# A nanobody against a putative adenylyl-sulfate kinase from Bacteria

Target, putative adenylyl-sulfate kinase: MVIWIIGLSGAGKTTLADAVVATARSGGAAVVLVDGDVIRETFGNDLGHSLEDRRRNAERIMRLCRWLDSQGVHVVCAILSLFPEHRKWMRENVKAYHEVYIDAPLHQLQARDVKGLYARYATGQTQQVAGLDLEFPEPEFPDTLIRNDGSETGLLDHATPLARLLMPA

Starting nanobody, numbered sequentially along the chain: QVQLAESGGGLVQPGGSLRLSCSASGGIFGFRVVGWYRQAPGKQRELVASIDIDNGDNTNYADSVKGRFTISRDNVEKRVYLEMNNLKPEDTAVYYCNAVSDNNDYWGQGTQVTVSS

Folding the sequences together gives this model.
């Protein structure tokens, strides 16, 4: 199975993904964590954050997740997911694909700004931030929708149900 | 795990120069923005300089360092440098490398720069 966790920067993708993986492994599941930073590093940081490089990195992730799933290894992937066609491809080409959307309102992300990304955008240090000057195509029909109200406890309550999808009945 | 490493700190006299270097496991160019921050004792961490790697190497500098400090990248060594010239006692601080992706920001452990006669 591939669990595809998507949302804006700061929405809690990595926090949730880590908890799902830890819980599933404690239950004996063969599961790996995939994210864009780890994949970039693993392949020698040959892809940056231009739109073209993001597309190439996402395609690399998609093919890796499908291959791992075909070998009986579950995948939890934390990804910004800018390309709706990639979500469609995953749903069509991965037998057990579970899409999780963490819906955190942009104004709450900007106010919290735990990672400082939005402040760096406001001061001109960076550009092409999803939800600001870069369009983020929201999923219409995710398999799990999480309304992130800023509570870490509320977000992490989803970890056990999602981890159960990776464990034998 | 992404890890950042700083080097090039030390003790220097006023008017002197130092060059700080930042690298990452797997390379520094997989990030959006690389920057240098500093923190003097009892003060807040402040931006010194940043370079936007994916957008034409656009740079930003704190007003206090403009004209004296230069941030750059080296494509051969796959590093980001902070060249610090005409150093002043008020530049004394721990200098931290910071690298930003879509998902996270990463911090080095810091390198001490001390400007003293």

No binding was measured here: every effect on binding reported below comes from a computed interface score, and the structures are models too.

## S101T

The first variant changed S101, in the nanobody's CDR3, to threonine, and it was computed to be favorable. In the starting design, the S101 side chain made a hydrogen bond to the target's D37. T101 kept that bond and also rested against D37 and the target's H49. Threonine is serine with one extra methyl group, so the likeliest reason is that it added contact surface without giving up the hydroxyl. The nearby D102 of the binder lost its own contact with H49, a cost the swap apparently outweighed. T101 was carried forward into the running best.

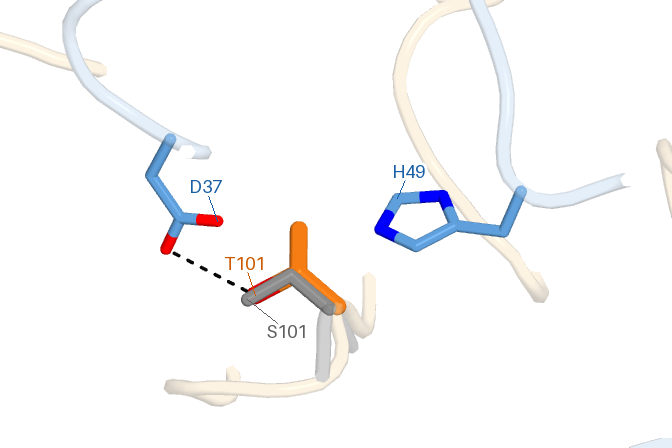
Close-up of S101T with the target's D37 and H49; the old side chain is gray, the new one orange and the target's residues blue. Each close-up shows one of several predicted models, with close polar atoms joined by dashes; the text goes by what most predictions agree on, which may be fewer bonds.

## G30A, F31T, N104Q

This variant combined two swaps in CDR1, G30A and F31T, with one in CDR3, N104Q. It was expected to be a weaker binder than the running best, which stayed unchanged. Before the swaps, G30 lay close to the target's R40, N45, L47, G48 and H49, F31 only grazed H49, and N104 made a hydrogen bond to D37. The model could not place the three new side chains reliably, so there are no new contacts to compare. Glutamine carries the same amide as asparagine on a longer chain, which may have suited the place beside D37 less well, but the three swaps came together and none can be singled out.

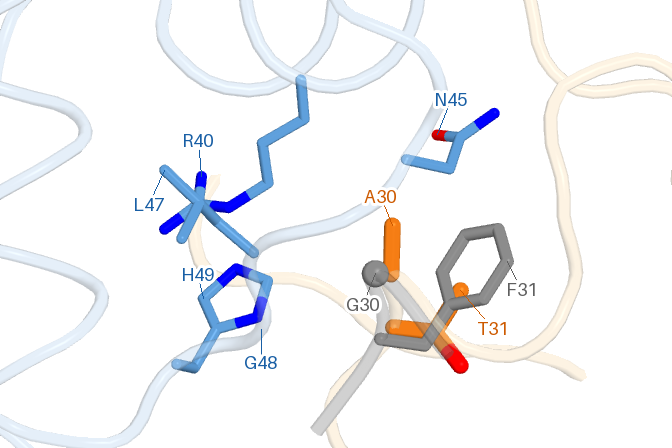
Close-up of G30A and F31T with the target's R40, N45, L47, G48 and H49.

## R32K, T101N, D105E

R32K in CDR1 was joined here by T101N and D105E in CDR3. Together they were computed to be unfavorable, and the running best was kept. R32 had been a busy residue: it lay against the target's H49 and L117, and its side chain made hydrogen bonds to T126 and to the backbone of Q127 and Q128, although the target's R54, also positively charged, sat nearby. T101 held D37 and touched H49, while D105 sat lightly beside K115 and R120. The modelled position of the variant was too uncertain to show what replaced these contacts. Two of the swaps preserved charge, and asparagine lacks threonine's methyl group, so the loss at 101 may have mattered, but this variant cannot show it.

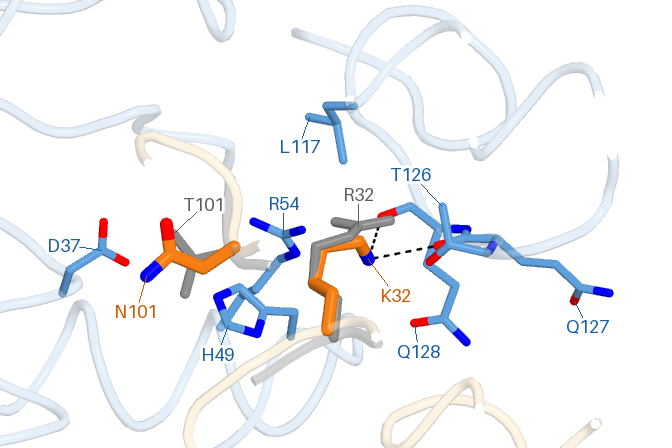
Close-up of R32K and T101N with the target's D37, H49, R54, L117, T126, Q127 and Q128.

## F29N, N103E

One swap in CDR1, F29N, was paired with one in CDR3, N103E. The pair was computed to be favorable and became the new running best. Position 29 changed little in its contacts: phenylalanine and asparagine alike sat only lightly beside the target's N45, L47 and G48. Position 103 changed partners. N103 had made a hydrogen bond to D37 and lain against it, whereas E103 formed a salt bridge with the target's K13. A negative side chain facing a lysine is a plausible source of the gain, though the effect of F29N was not separated from it. Elsewhere, the backbone of the binder's V2 gained a hydrogen bond to E41, and G26 lost a backbone-to-backbone bond with N45.

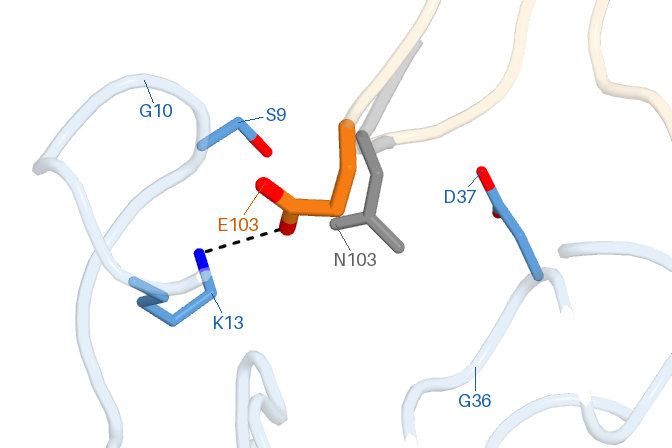
Close-up of N103E with the target's S9, G10, K13, G36 and D37.

## F31H, S50W, N58Y

Three aromatic side chains came in together: F31H in CDR1, and S50W and N58Y in CDR2. This variant was expected to be a far weaker binder, and none of the swaps was kept. The residues they replaced had made only slight contact with the target, F31 with H49, S50 with Q125 and N58 with G124. Tryptophan and tyrosine are much larger than the serine and asparagine they replaced, so crowding is a reasonable suspicion. The new arrangement was not modelled with enough certainty to test that idea, or to divide the loss among the three positions.

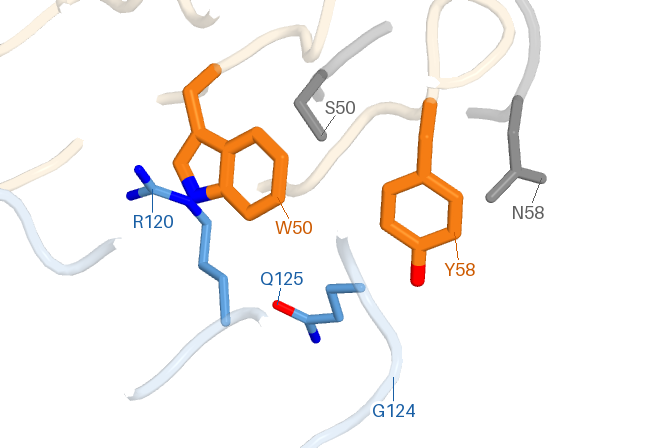
Close-up of S50W and N58Y with the target's R120, G124 and Q125.

## S50Y, V100E

S50Y in CDR2 and V100E in CDR3 were tried together and computed to be unfavorable, so the running best stood. Seen locally, both swaps gained contact. Y50 lay against the target's Q125, which S50 had only brushed, and E100 added a salt bridge with R120 to the contact V100 already made there. The losses came from neighboring binder residues: Y37, in the framework, no longer made its hydrogen bond to R120, R32 came away from L117, and V33 came away from T126. The new salt bridge may have come at the expense of the existing contact between Y37 and R120, so that little was gained overall.

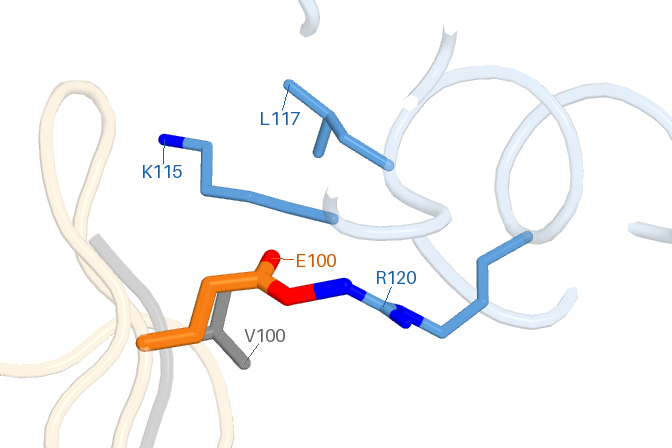
Close-up of V100E with the target's K115, L117 and R120.

## F31I, D102E

Here F31I in CDR1 accompanied D102E in CDR3, and the variant was expected to be a weaker binder. Both positions returned to their earlier residues. D102 had a salt bridge with the target's R54 and a backbone hydrogen bond to S9. E102 retained both, added a side-chain bond to S9, and rested against H49 and L80. I31 found no lasting contact with the target, where F31 had touched H49 lightly. T101, next to position 102, lost its contact with D37 and H49, though it was not itself changed. Glutamate is longer than aspartate, and fitting the extra length may have disturbed T101, but the swap at 31 could also have contributed.

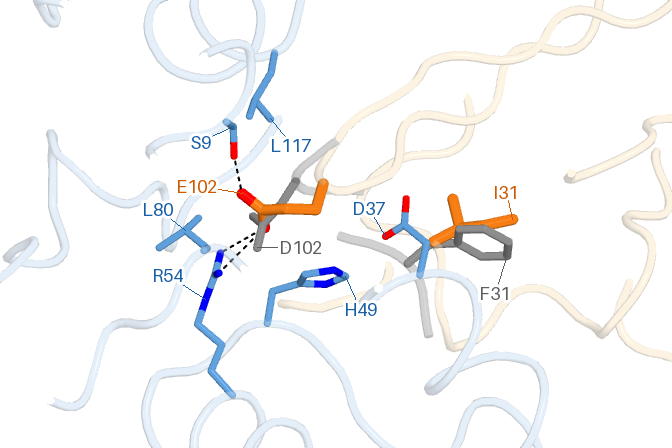
Close-up of D102E and F31I with the target's S9, D37, H49, R54, L80 and L117.

## D52L

D52L, a single swap in CDR2, was computed to be unfavorable, and D52 was retained. The aspartate had sat lightly beside the target's Q125, T126 and Q127. Leucine lay more firmly against Q125, yet D54, two positions along the binder, lost both its hydrogen bond to the backbone of H49 and its contact with that residue's side chain. Leucine cannot form hydrogen bonds through its side chain, and this stretch of the target is rich in polar groups, which probably made it a poor exchange.

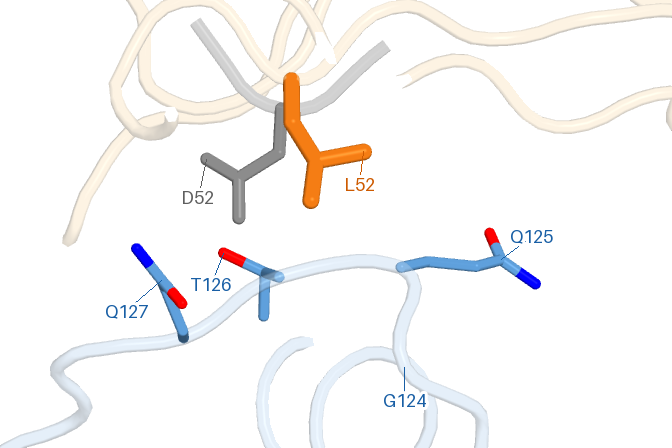
Close-up of D52L with the target's G124, Q125, T126 and Q127.

## G26L

G26L, in CDR1, was computed to be neither favorable nor unfavorable to any meaningful degree, and G26 stayed in the running best. The glycine's backbone had made a hydrogen bond to the target's N45. L26 lost that bond but lay against E41 and G44 instead. The simplest inference is that new contact surface roughly paid for the missing hydrogen bond.

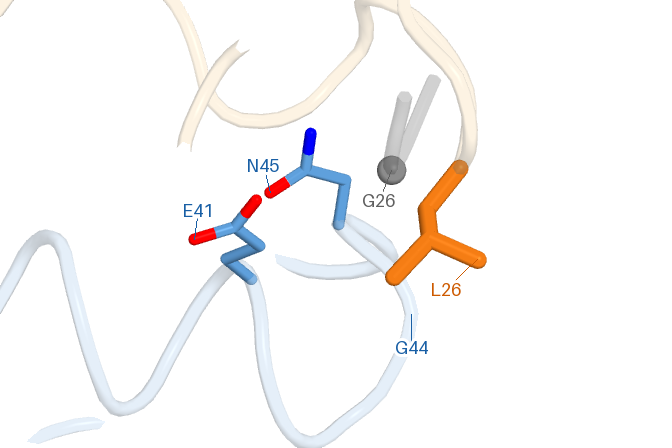
Close-up of G26L with the target's E41, G44 and N45.

## R32K, V33L

R32K returned, this time with its CDR1 neighbor V33L. The pair was expected to be a stronger binder, and both swaps were carried forward. K32 remained against the target's H49 and L117, now touched T126 as well, and kept its hydrogen bonds to the backbone of Q127 and Q128. It lost the side-chain bond to T126 and was still close to the like-charged R54. V33 had lain against T126, while the larger L33 reached R120 and Q125. Elsewhere in the binder, D102 regained contact with H49, and D105 formed a salt bridge with R120. Leucine's greater reach is a likely contributor, but the pair does not show how much each swap gave.

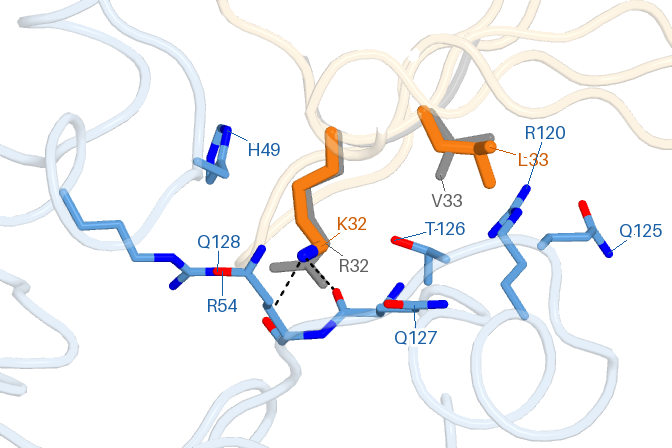
Close-up of R32K and V33L with the target's H49, R54, R120, Q125, T126, Q127 and Q128.

## G27L, N29D

G27L and N29D, both in CDR1, were computed to be strongly unfavorable together, and neither was kept. The backbone of G27 had made a hydrogen bond to the target's N45, and N29 had sat lightly near N45, L47 and G48. In the variant, L27 lay against E41 and D29 only skimmed the same residue. The whole nanobody was also modelled in a different position on the target, so a residue-by-residue comparison says little. D29 brought a negative charge near the negative E41, which may have been unwelcome, but G27L could equally have driven the shift.

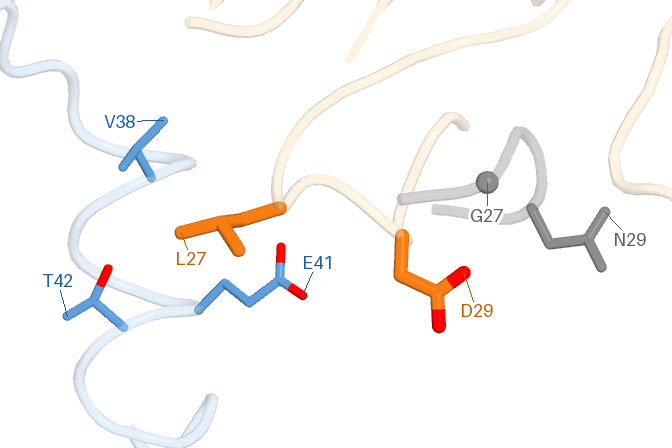
Close-up of G27L and N29D with the target's V38, E41 and T42, the old binder laid onto the new pose.

## D54S, N55A, D105E

Two neighboring swaps in CDR2, D54S and N55A, were combined with D105E in CDR3. The variant was expected to be a stronger binder, and all three swaps entered the running best. D54 had made a side-chain hydrogen bond to the backbone of the target's H49, with the binder's own D53 close by. S54 still lay against H49, and its backbone now made a hydrogen bond to Q128. A55 gave up the hydrogen bond N55 had made to Q127 but rested against that residue, and E105 preserved the salt bridge with R120. Around them, K32 and D52 both gained hydrogen bonds to T126, while the contacts of V2 and S25 with E41, and of D102 with H49, were lost. Easing the repulsion between D53 and D54 may have helped, though the three swaps were not tested apart.

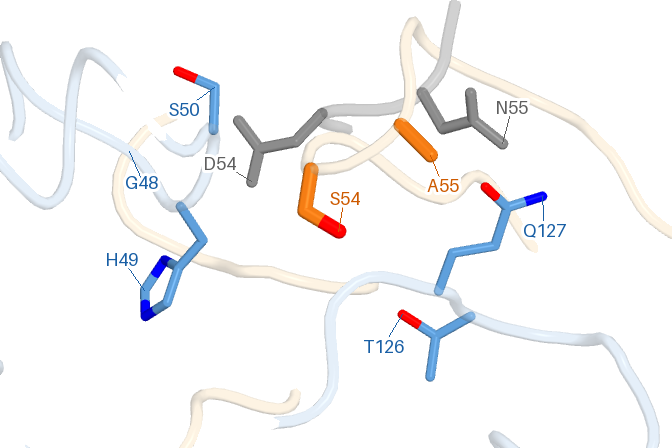
Close-up of D54S and N55A with the target's G48, H49, S50, T126 and Q127.

## S50T, E105T

S50T in CDR2 and E105T in CDR3 were expected to make a far weaker binder, and the running best was left alone. T50 lay against the target's Q125. At position 105, the salt bridge between E105 and R120 disappeared, and T105 made a hydrogen bond to the backbone of K115 instead. Threonine is uncharged, so it could not replace the attraction to R120, a probable part of the loss. The binder's E103 also lost its salt bridge with K13, and G27 its backbone bond to N45. D102 gained contact with H49, and S25 with E41, without making up the difference.

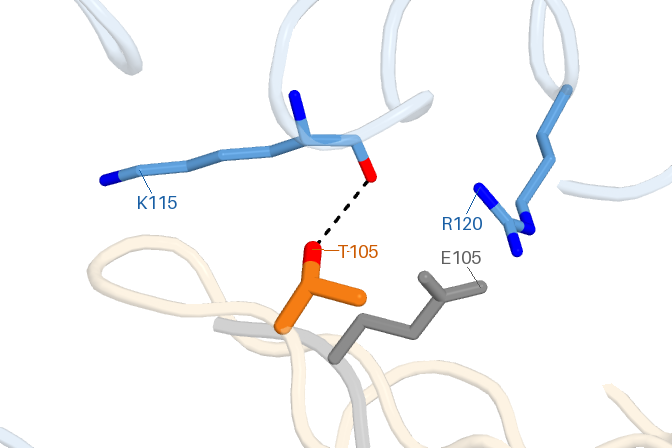
Close-up of E105T with the target's K115 and R120.

## S54A, T101R

S54A in CDR2 came with T101R in CDR3, and the two together were computed to be strongly unfavorable. Both were dropped. Judged by its own contacts, R101 looked well placed, with salt bridges to the target's D37 and E41 and a hydrogen bond to N45. A54 stayed against H49 but no longer had the backbone bond to Q128. Other binder residues lost hydrogen bonds as well: G27 to N45, K32 to T126 and N104 to D37. The bulk of arginine may have disturbed these neighbors, but the contacts alone do not explain so large a loss.

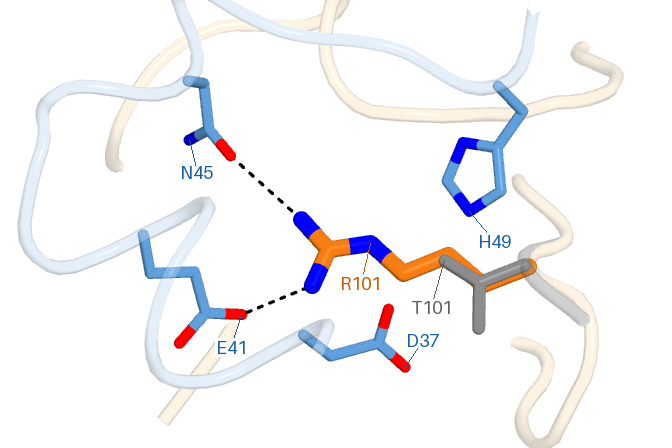
Close-up of T101R with the target's D37, E41, N45 and H49.

## L33I

L33I changed only the branching of one CDR1 side chain, and it was expected to be a weaker binder, so L33 remained. Leucine had lain against the target's R120, Q125 and T126, whereas isoleucine kept R120 and T126 but lost Q125. The two side chains are equally greasy and equal in size, which points to shape as the probable difference. Gains by D102, E105 and Y106 in CDR3 did not offset the change, and the backbone bond from G27 to N45 was lost.

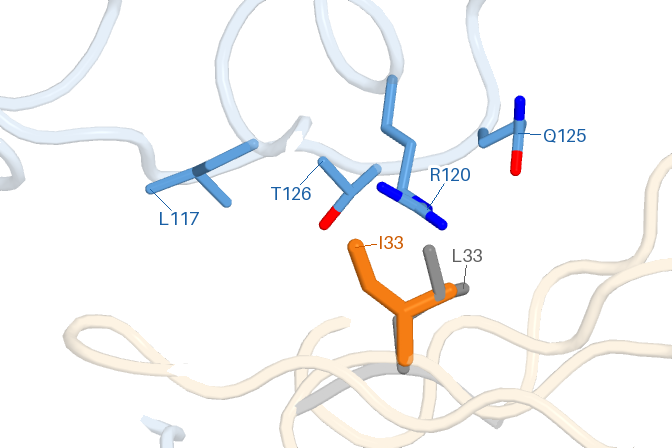
Close-up of L33I with the target's L117, R120, Q125 and T126.

## K32Q

K32Q, also a lone swap in CDR1, was computed to be strongly unfavorable, and K32 was kept. Lysine had lain against the target's H49, L117 and T126, with hydrogen bonds to T126 and to the backbone of Q127 and Q128. Glutamine held on to H49, T126 and the backbone of Q127, and it made a hydrogen bond to R54 where lysine had been a like charge. It lost L117 and the bond to Q128. Its shorter side chain probably could not cover the same ground, and relief from the repulsion by R54 did not compensate.

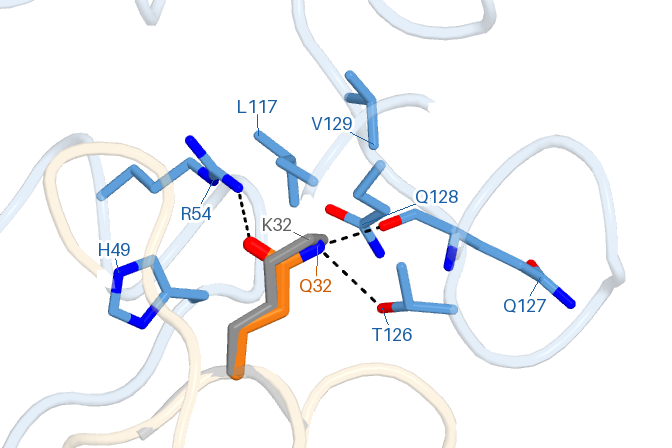
Close-up of K32Q with the target's H49, R54, L117, T126, Q127, Q128 and V129.

## G26A, D52F, D102T

This variant brought together G26A in CDR1, D52F in CDR2 and D102T in CDR3. It was expected to be a far weaker binder, and all three earlier residues stayed. By this stage D52 made hydrogen bonds to the target's T126 and to the backbone of Q127, D102 had its salt bridge with R54, and the backbone of G26 was bonded to N45. No dependable placement emerged for the new side chains. Two of the swaps removed a negative charge from the binder, and neither phenylalanine nor threonine could form the salt bridge or charged hydrogen bonds that aspartate can, a likely but unseparated cause.

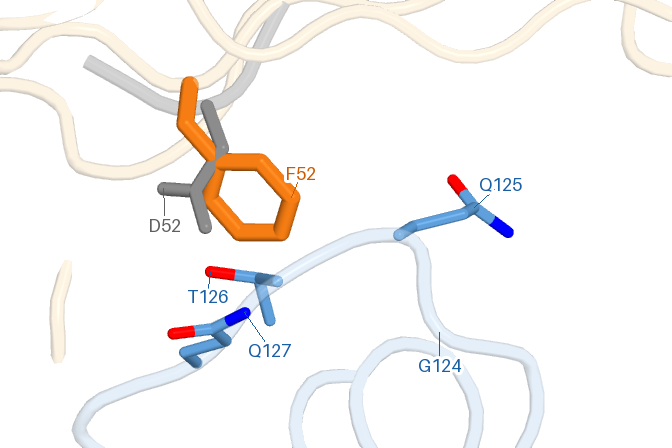
Close-up of D52F with the target's G124, Q125, T126 and Q127, the variant laid onto the earlier design's pose.

## F31N

F31N, in CDR1, was computed to be unfavorable, and F31 was retained. Both residues only skimmed the target's H49. S25 gained a hydrogen bond to E41, and D102 gained contact with H49, including a backbone hydrogen bond, while E103 moved away from S9. These contacts do not explain the result.

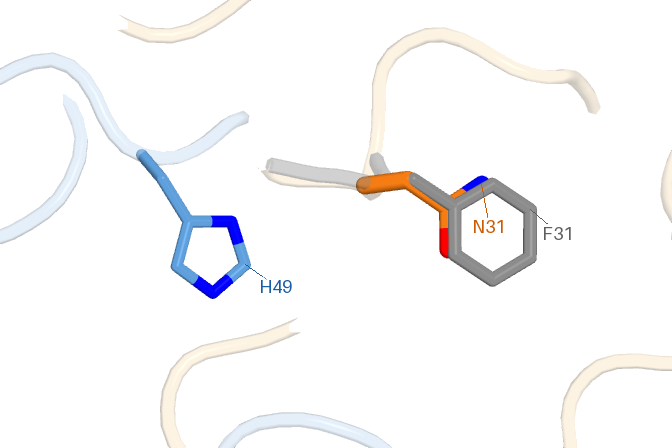
Close-up of F31N with the target's H49.

## The final design

The best design overall was the running best set by D54S, N55A and D105E, which also carries S101T, F29N, N103E, R32K and V33L. It was predicted to be a far stronger binder than the starting nanobody.

Final nanobody: QVQLAESGGGLVQPGGSLRLSCSASGGINGFKLVGWYRQAPGKQRELVASIDISAGDNTNYADSVKGRFTISRDNVEKRVYLEMNNLKPEDTAVYYCNAVTDENEYWGQGTQVTVSS

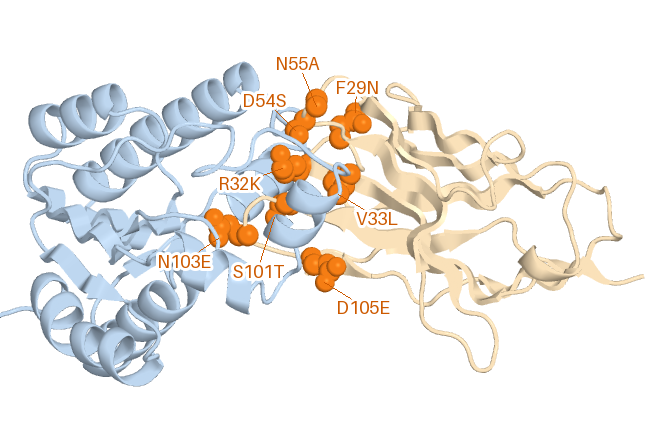
The whole final complex, with the target pale blue, the binder pale orange and the side chains that differ from the start as orange spheres.

## What this target wants from a binder

The predictions favor a binder that meets this target's positive residues with acidic side chains in CDR3. In the final model, D102 pairs with the target's R54, E103 with K13 and E105 with R120. Replacing E105 with threonine, or D102 with threonine or glutamate, accompanied predicted losses, though always alongside other swaps. Aspartate also served at 105, so the choice between the two acids there remains open. Next to this acidic group, T101 suits D37 and H49 with a small side chain that offers both a hydroxyl and a methyl, and its advantage over serine was seen in isolation. N104 adds a hydrogen bond to D37.

CDR1 supplies the other main anchor. Position 32 favors a long, positively charged side chain that reaches H49, L117 and the stretch from T126 to Q128, even with R54 nearby. Glutamine alone was predicted to be much worse there, while lysine and arginine were never compared on their own. Position 33 favors leucine, which did better than isoleucine in a direct test. F31 is best left in place, although its slight contacts do not show why.

In CDR2, D52 suits the polar surface around T126 and Q127, and leucine there was predicted to be worse. Small residues at 54 and 55 fit beside H49, Q127 and Q128, but their benefit was only seen together with D105E.

The predictions advise against judging a swap only by the contacts it makes itself. V100E and T101R each gained a salt bridge in variants that were expected to bind less well, while neighboring residues lost contacts. Larger side chains at position 50 appeared only in weaker variants, as did leucine at 27, so both call for caution rather than a firm rule. At 26, leucine was neutral, which leaves that position more tolerant than most.